A phenylalanine lies in the middle of this site, on a strand of the endospore appendages core domain-containing protein from Virgibacillus dokdonensis. An 89-residue minibinder lays its first strand alongside that strand and rests a helix against it.

The target sequence: MSNSCLGSANSLATNTELMKTNVCHSIRHICDGTTPSTIFLSDAILGISGIFTVTNSSSSCTMNLSVIDANGTIAYSIPPQSSVAITADTLTSITYTCTGADPTAFCTGSFEASLYYCVDC

The starting binder: SLKFAALKFKNENGNWVVKVIAPKKGATEEDYYRLRDELFEKAKKVGDNPEVLKAFKNAKMELSEGGIIAEFEFSSEEAAELWMKELLQ

Modelled complex:
């Protein structure tokens, strides 16, 4: 049975889920190359760390991801039909833009994460 | 004031959701109302967008022993993104 990633963010409903929680939700964004979309924000004092995967399931758009954590800002370019898995230490921001030949097209995909609240990191 | 994280995603109905999570062991009703008031002040700053104020009016907020969760639902990504950006302020 494959995991469905459609609209499910209920795993973040409690403090226990923020300490050890899995998040899975869909991405859909215009490929105009300039309009940013914000997936995740956090105050750094929460110390949220973990691993997450961003999948670009679009046929023609590139997803340009910017990730900010304790180690700084790292950019990822995710081509069509591709994914990237990223580890983050004190994750504060995940944003992206989508680019493609047709600026009215949409990049589609998913964000999946195993996130941990870190008190002593 | 409580520190929080926020996620933006599209739900099954095609609407945009911003989920705000403020973890706190032993969260109380005082914490809940303080966060609600803080979020309301932020919503007023985006108040030229009536969709943000509507989303706040309809928001689902829940207090538990692990903290506070608030979900804001928007019909447009543009409005949800404006809310995300204001939350960062």
């Amino acid at each position: 049975m494959s995991n469905s990633c459609l609209g499910s963010a209920n795993s973040l409903a409690t403090n226990t889920e923020l300490m050890k929680t899995n998040v899975c939700h869909s991405i859909r964004h215009i490929c105009d190359g300039t309009t940013p979309s914000t997936i995740f924000l956090s105050d750094a004092i929460l110390g949220i760390s973990g691993i997450f995967t961003v999948t670009n399931s679009s046929s023609s758009c590139t997803m340009n991801l910017s990730v900010i954590d304790a180690n700084g800002t790292i950019a990822y370019s995710i081509p069509p039909q591709s994914s990237v898995a990223i580890t983050a230490d004190t994750l504060t921001s995940i944003t992206y833009t989508c680019t493609g030949a047709d600026p009215t097209a949409f990049c589609t995909g998913s964000f999946e994460a195993s996130l941990y609240y870190c008190v002593d990191c | 004031s409580l520190k929080f994280a926020a996620l933006k995603f599209k739900n099954e109905n095609g609407n945009w959701v911003v989920k705000v999570i403020a973890p706190k062991k032993g969260a109380t009703e005082e914490d809940y109302y303080r966060l609600r008031d803080e979020l309301f002040e932020k919503a007023k700053k985006v108040g030229d967008n009536p969709e943000v104020l509507k989303a706040f009016k309809n928001a689902k907020m829940e207090l538990s022993e692990g903290g506070i969760i608030a979900e804001f639902e928007f019909s447009s990504e543009e409005a949800a993104e404006l809310w995300m950006k204001e939350l960062l302020q």

The phenylalanine is target F40, and the binder's strand makes backbone hydrogen bonds with its neighbours I39 and L41. Every structure here is predicted, and every verdict on binding is computed from those models, not measured. Each mutant is made from the best design so far and compared with it, and every change is in the binder.

Q: Binder F9, on the first strand, lies against target G7 and H25. What does F9Y do?

A: The mutant is a better predicted binder, and F9Y is carried forward. Tyrosine keeps both contacts and adds target S8. Elsewhere, binder K10 is no longer close to the like charge of target R28, though binder E77 loses its hydrogen bond to target H29. A ring with a polar tip plausibly suits this partly polar surface.

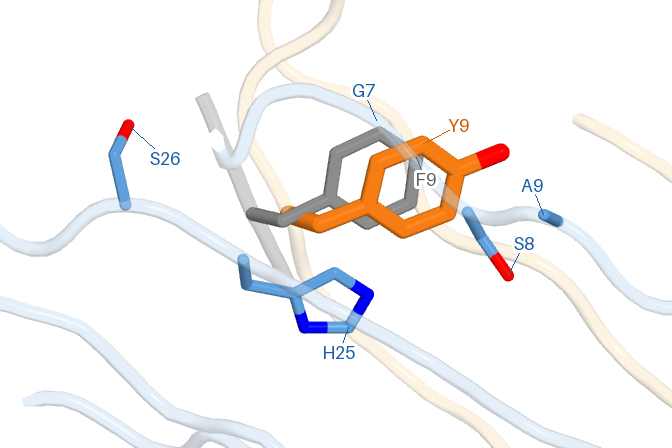
F9Y near target G7, S8 and H25, with the old side chain gray, the new one orange and the target's residues blue. In every panel, a dashed line is a polar contact in that particular model; the text counts only contacts that most of the models share.

Q: Binder K25, in a loop, rests against target D120 and forms a salt bridge with it. How does K25R fare?

A: It is about level by the score, so lysine stays. Arginine still touches target D120, but without the salt bridge in this model, which suggests that the pairing contributes little.

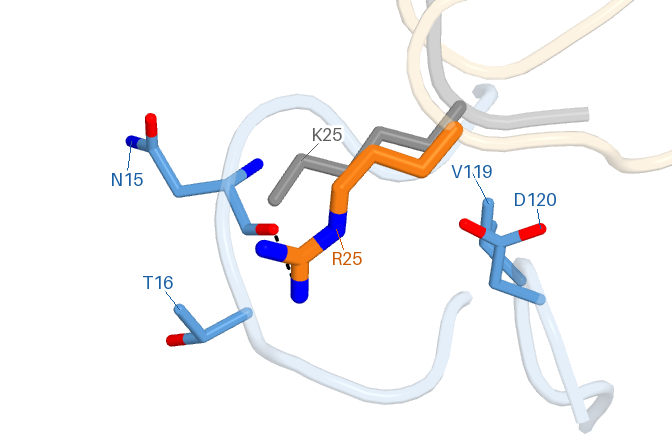
K25R beside target V119 and D120.

Q: Binder E81, on the third helix, touches target S37 and T38 and hydrogen-bonds to both the side chain and backbone of T38. What happens with E81Y?

A: This is a far poorer predicted binder. The prediction settles on no reliable placement, so there are no new contacts to read. A bulky, rigid ring probably cannot reproduce the bonds that glutamate makes.

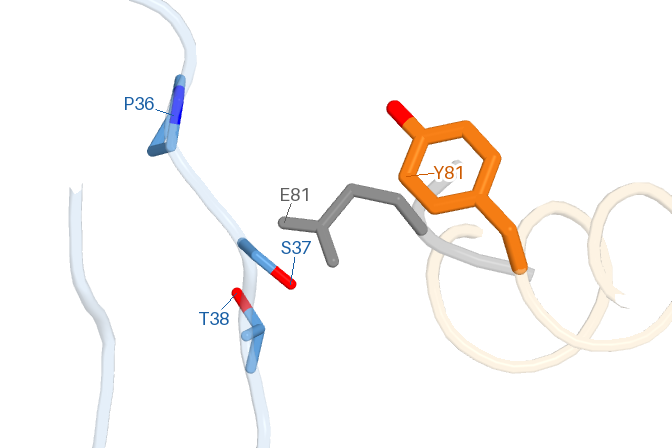
E81Y with target P36, S37 and T38.

Q: Binder K8, on the first strand, hydrogen-bonds to target S37 and pairs backbones with target I39. What about K8R?

A: By the score, the mutant is far inferior. Arginine keeps both interactions and even adds a bond to the backbone of target T38. However, binder L7 loses target F40, and binder E77 loses its bond to target S37. The larger head group may disturb its neighbours despite having the same charge.

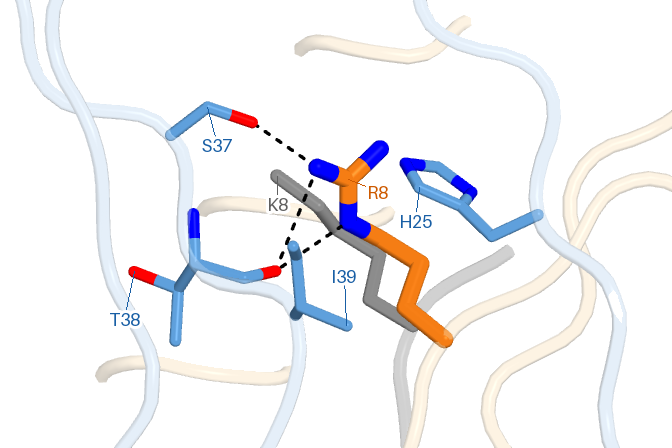
K8R among target H25, S37, T38 and I39.

Q: Take the same K8, bonded to target S37 and I39, along with binder K25, paired with target D120. What do K8P and K25R do together?

A: They give a far poorer predicted binder. Proline merely touches target I39, with both hydrogen bonds gone, and binder E77 again loses target S37. Here R25 keeps the salt bridge. Since K25R alone makes little difference, proline is the likely cause: it has no backbone NH to donate and fits strands badly.

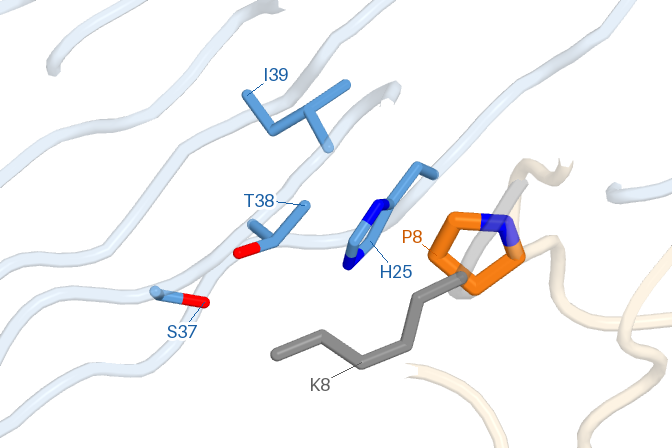
K8P with target S37, T38 and I39.

Q: Binder A80, on the third helix, has no consistent contact with the target. What comes of A80F?

A: The result is far inferior by the score. Phenylalanine finds no lasting partner on the target either. Binder K8 gains contact with target I39 and binder K19 bonds to target T21, but binder E77, M84 and I69 lose target S37, F40 and L12, respectively. The effect seems indirect, perhaps because the ring shifts the helix within the binder.

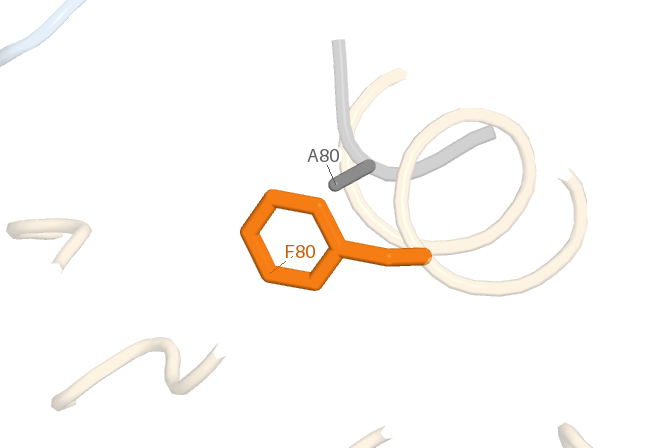
A80F, with no target residue near enough to be drawn.

Q: Binder A5, on the first strand, sits against target F40 and S42. How does A5V compare?

A: It is a poorer predicted binder. Valine keeps target F40 but trades S42 for I48. Binder E77 regains its bond to target H29, while binder K10 again comes near the positive charge of target R28. Valine usually suits strands, but its branched side chain may be too wide for this spot.

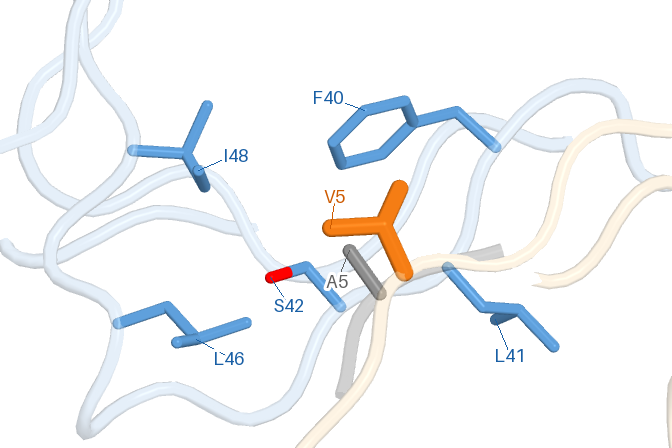
A5V near target F40, S42 and I48.

Q: Binder L7, on the first strand, touches target F40, and binder K19, on the second, hydrogen-bonds to target N10. What follows from L7F with K19R?

A: The pair is superior by the score, and both changes are carried forward. F7 reaches target V23, H25, F40, F111 and L115, while R19 gives up the hydrogen bond and lies against target A9. An aromatic ring filling a largely hydrophobic patch is an appealing explanation, but neither change is tested alone, so the credit cannot be divided.

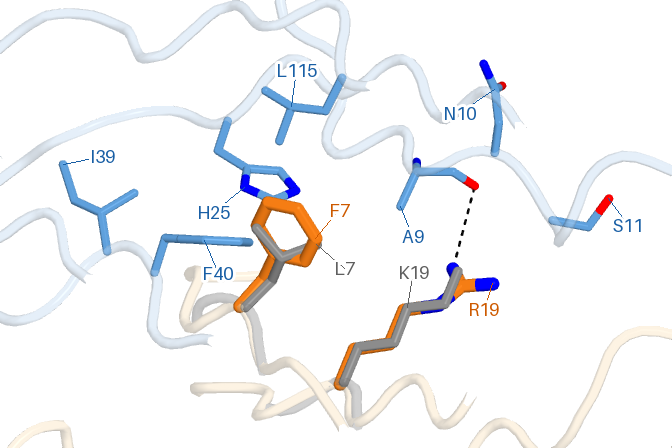
L7F and K19R with target A9, N10, H25, F40 and L115.

Q: Binder E81 still touches target S37 and makes its two bonds to target T38. What is the effect of E81D?

A: Aspartate makes a far poorer predicted binder. It only grazes target T38, the hydrogen bonds disappear, and binder F7 loses target H25. The charge is unchanged and the side chain is one carbon shorter, so reach appears to matter.

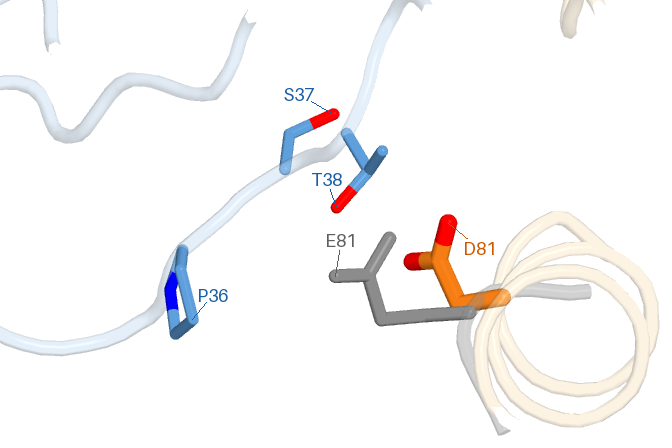
E81D beside target S37 and T38.

Q: Binder Y9 lies against target H25, and binder E81 holds target S37 and T38. Where do Y9S and E81Q together leave us?

A: They leave a design far inferior by the score. Yet S9 still touches target H25, and Q81 keeps all of glutamate's contacts. Binder K8 gains a backbone bond to target H25, while binder F7 loses touch with that residue. The contacts do not explain so large a drop, which could come from the missing ring, the missing charge or both.

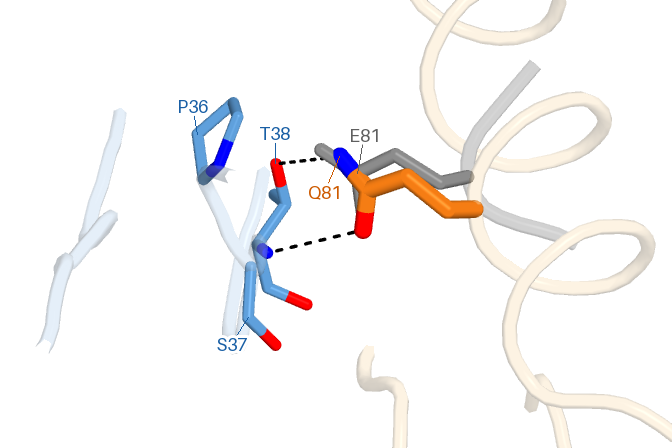
E81Q with target P36, S37 and T38.

Q: What if E81L puts a hydrocarbon side chain where glutamate bonds to target T38?

A: A far poorer predicted binder results. Leucine scarcely meets target T38 and has no polar group to offer it. Binder R19 gains target N10 and S11, and binder I21 gains target T21, but binder F7 and I69 lose target H25 and L12, respectively. The new contacts apparently cannot make up for the missing bonds.

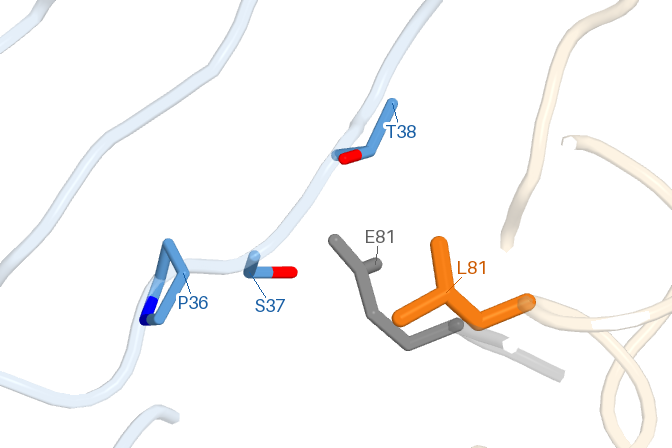
E81L next to target S37 and T38.

Q: And E81S, with a small hydroxyl side chain in place of the glutamate that meets target S37 and T38?

A: This mutant is also far inferior by the score. Serine keeps no regular contact with the target, and binder F7 again loses target H25. Serine can form hydrogen bonds, but is presumably too short to make them here.

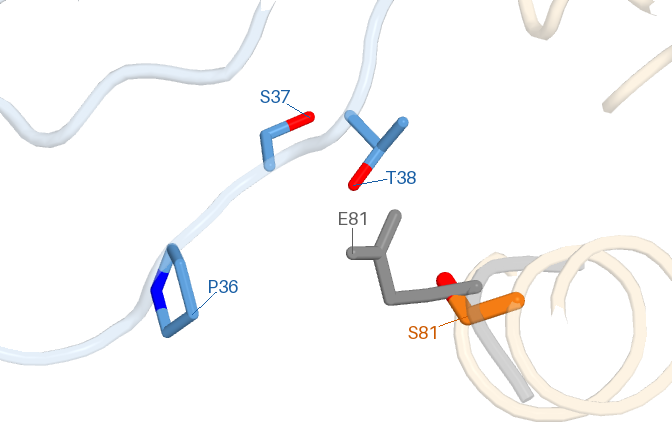
E81S shown with target P36, S37 and T38.

Q: Binder G66, in a loop, only brushes target L12 and V119. What does G66N bring?

A: It is neither a better nor a poorer predicted binder to any clear degree, and glycine stays. Asparagine touches target M19, while binder I69 loses target L12. One peripheral contact seems to be exchanged for another.

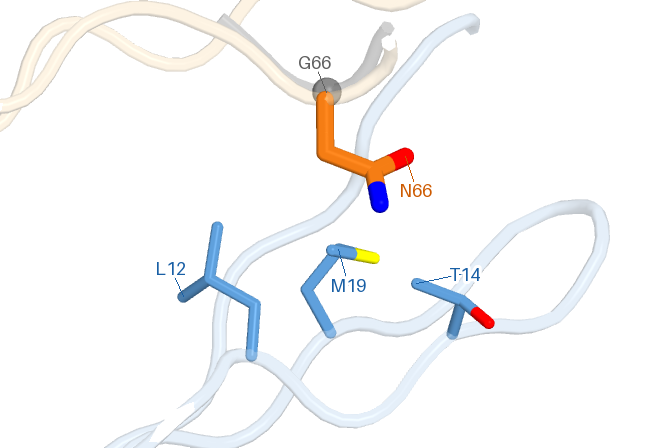
G66N near target L12, T14 and M19.

Q: Binder F4, in the loop before the first strand, makes a backbone hydrogen bond with target D43. How does F4L turn out?

A: The mutant is superior by the score, and F4L is carried forward. Leucine makes the same backbone bond and no new contact of its own. Elsewhere, binder K10 now lies against target R28, and binder L88 against target D43. The smaller side chain may let the binder settle differently, though the contacts give no direct explanation.

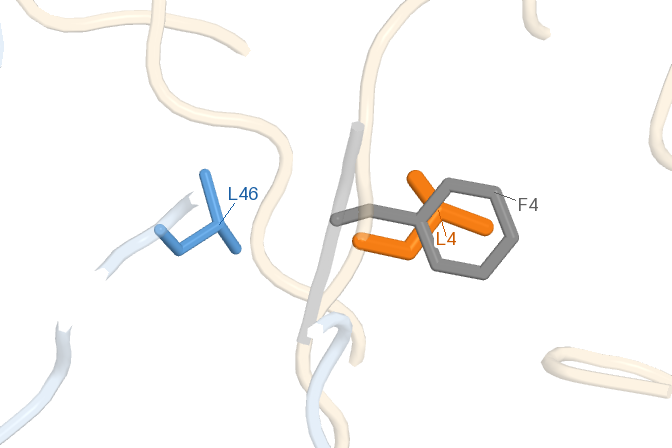
F4L with target L46 nearby.

Q: Binder K8 bonds to target S37, leans on T38 and pairs backbones with I39. What does reversing its charge with K8D do?

A: The design becomes a far poorer predicted binder. Only the backbone bond to target I39 survives. Aspartate probably lacks the reach for target S37 and T38. With arginine and proline also faring badly, the position seems to need lysine's particular length and shape.

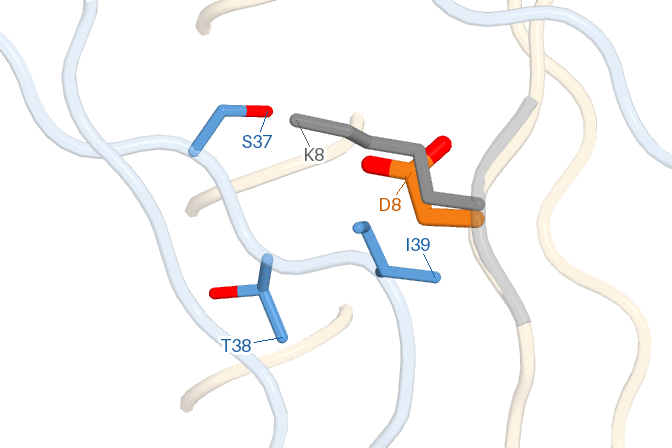
K8D beside target S37, T38 and I39.

Q: Binder K25 now touches target V119 as well as D120, its salt-bridge partner. How does K25R fare in this setting?

A: By the score it is essentially unchanged, and lysine stays. Arginine keeps those interactions and adds target T14 and N15. Extra contacts at this edge appear to count for little.

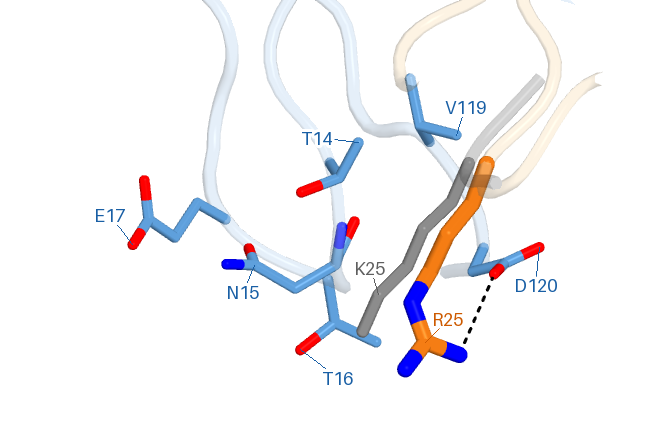
K25R with target T14, N15, V119 and D120.

The best design overall carries F4L, L7F, F9Y and K19R. It is a far better predicted binder than the starting design, and its interface is modelled with confidence.

Its sequence: SLKLAAFKYKNENGNWVVRVIAPKKGATEEDYYRLRDELFEKAKKVGDNPEVLKAFKNAKMELSEGGIIAEFEFSSEEAAELWMKELLQ

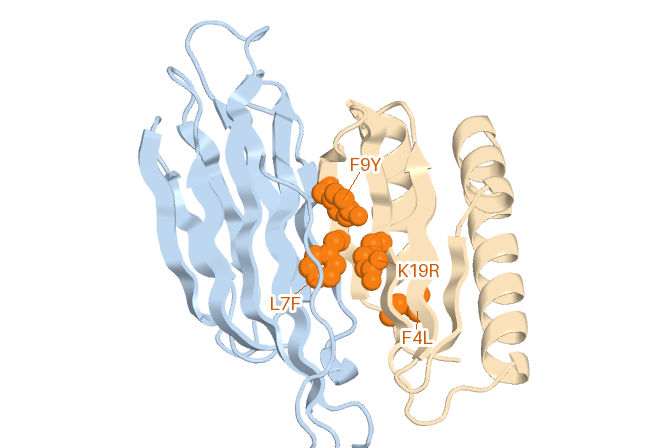
The whole final complex, with the target pale blue, the binder pale orange and the side chains that differ from the start as orange spheres.

So what does this target want? The predictions favor a binder whose backbone pairs with target I39, L41 and D43, through binder positions 8, 6 and 4, and with target S26 through position 10. Along that stretch they favor leucine over phenylalanine at 4, a small alanine at 5 against target F40, lysine at 8 for target S37 and T38, and tyrosine at 9 against target H25. Phenylalanine at 7 covers the hydrophobic patch of target V23, F40, F111 and L115, though its benefit is seen only together with arginine at 19.

On the binder's helix, they favor glutamate at 81, with the reach and polar tip to bond twice to target T38. Binder E77 bonds to target H29 and S37, and the hydrophobic M84 and L88 cover target L41, though these three positions are never varied. Binder loop positions 25 and 66 tolerate the changes tried without gaining from them.

The predictions argue against added bulk at binder positions 5 and 80, against proline, aspartate or even arginine at 8, and against short, hydrophobic or aromatic replacements at 81.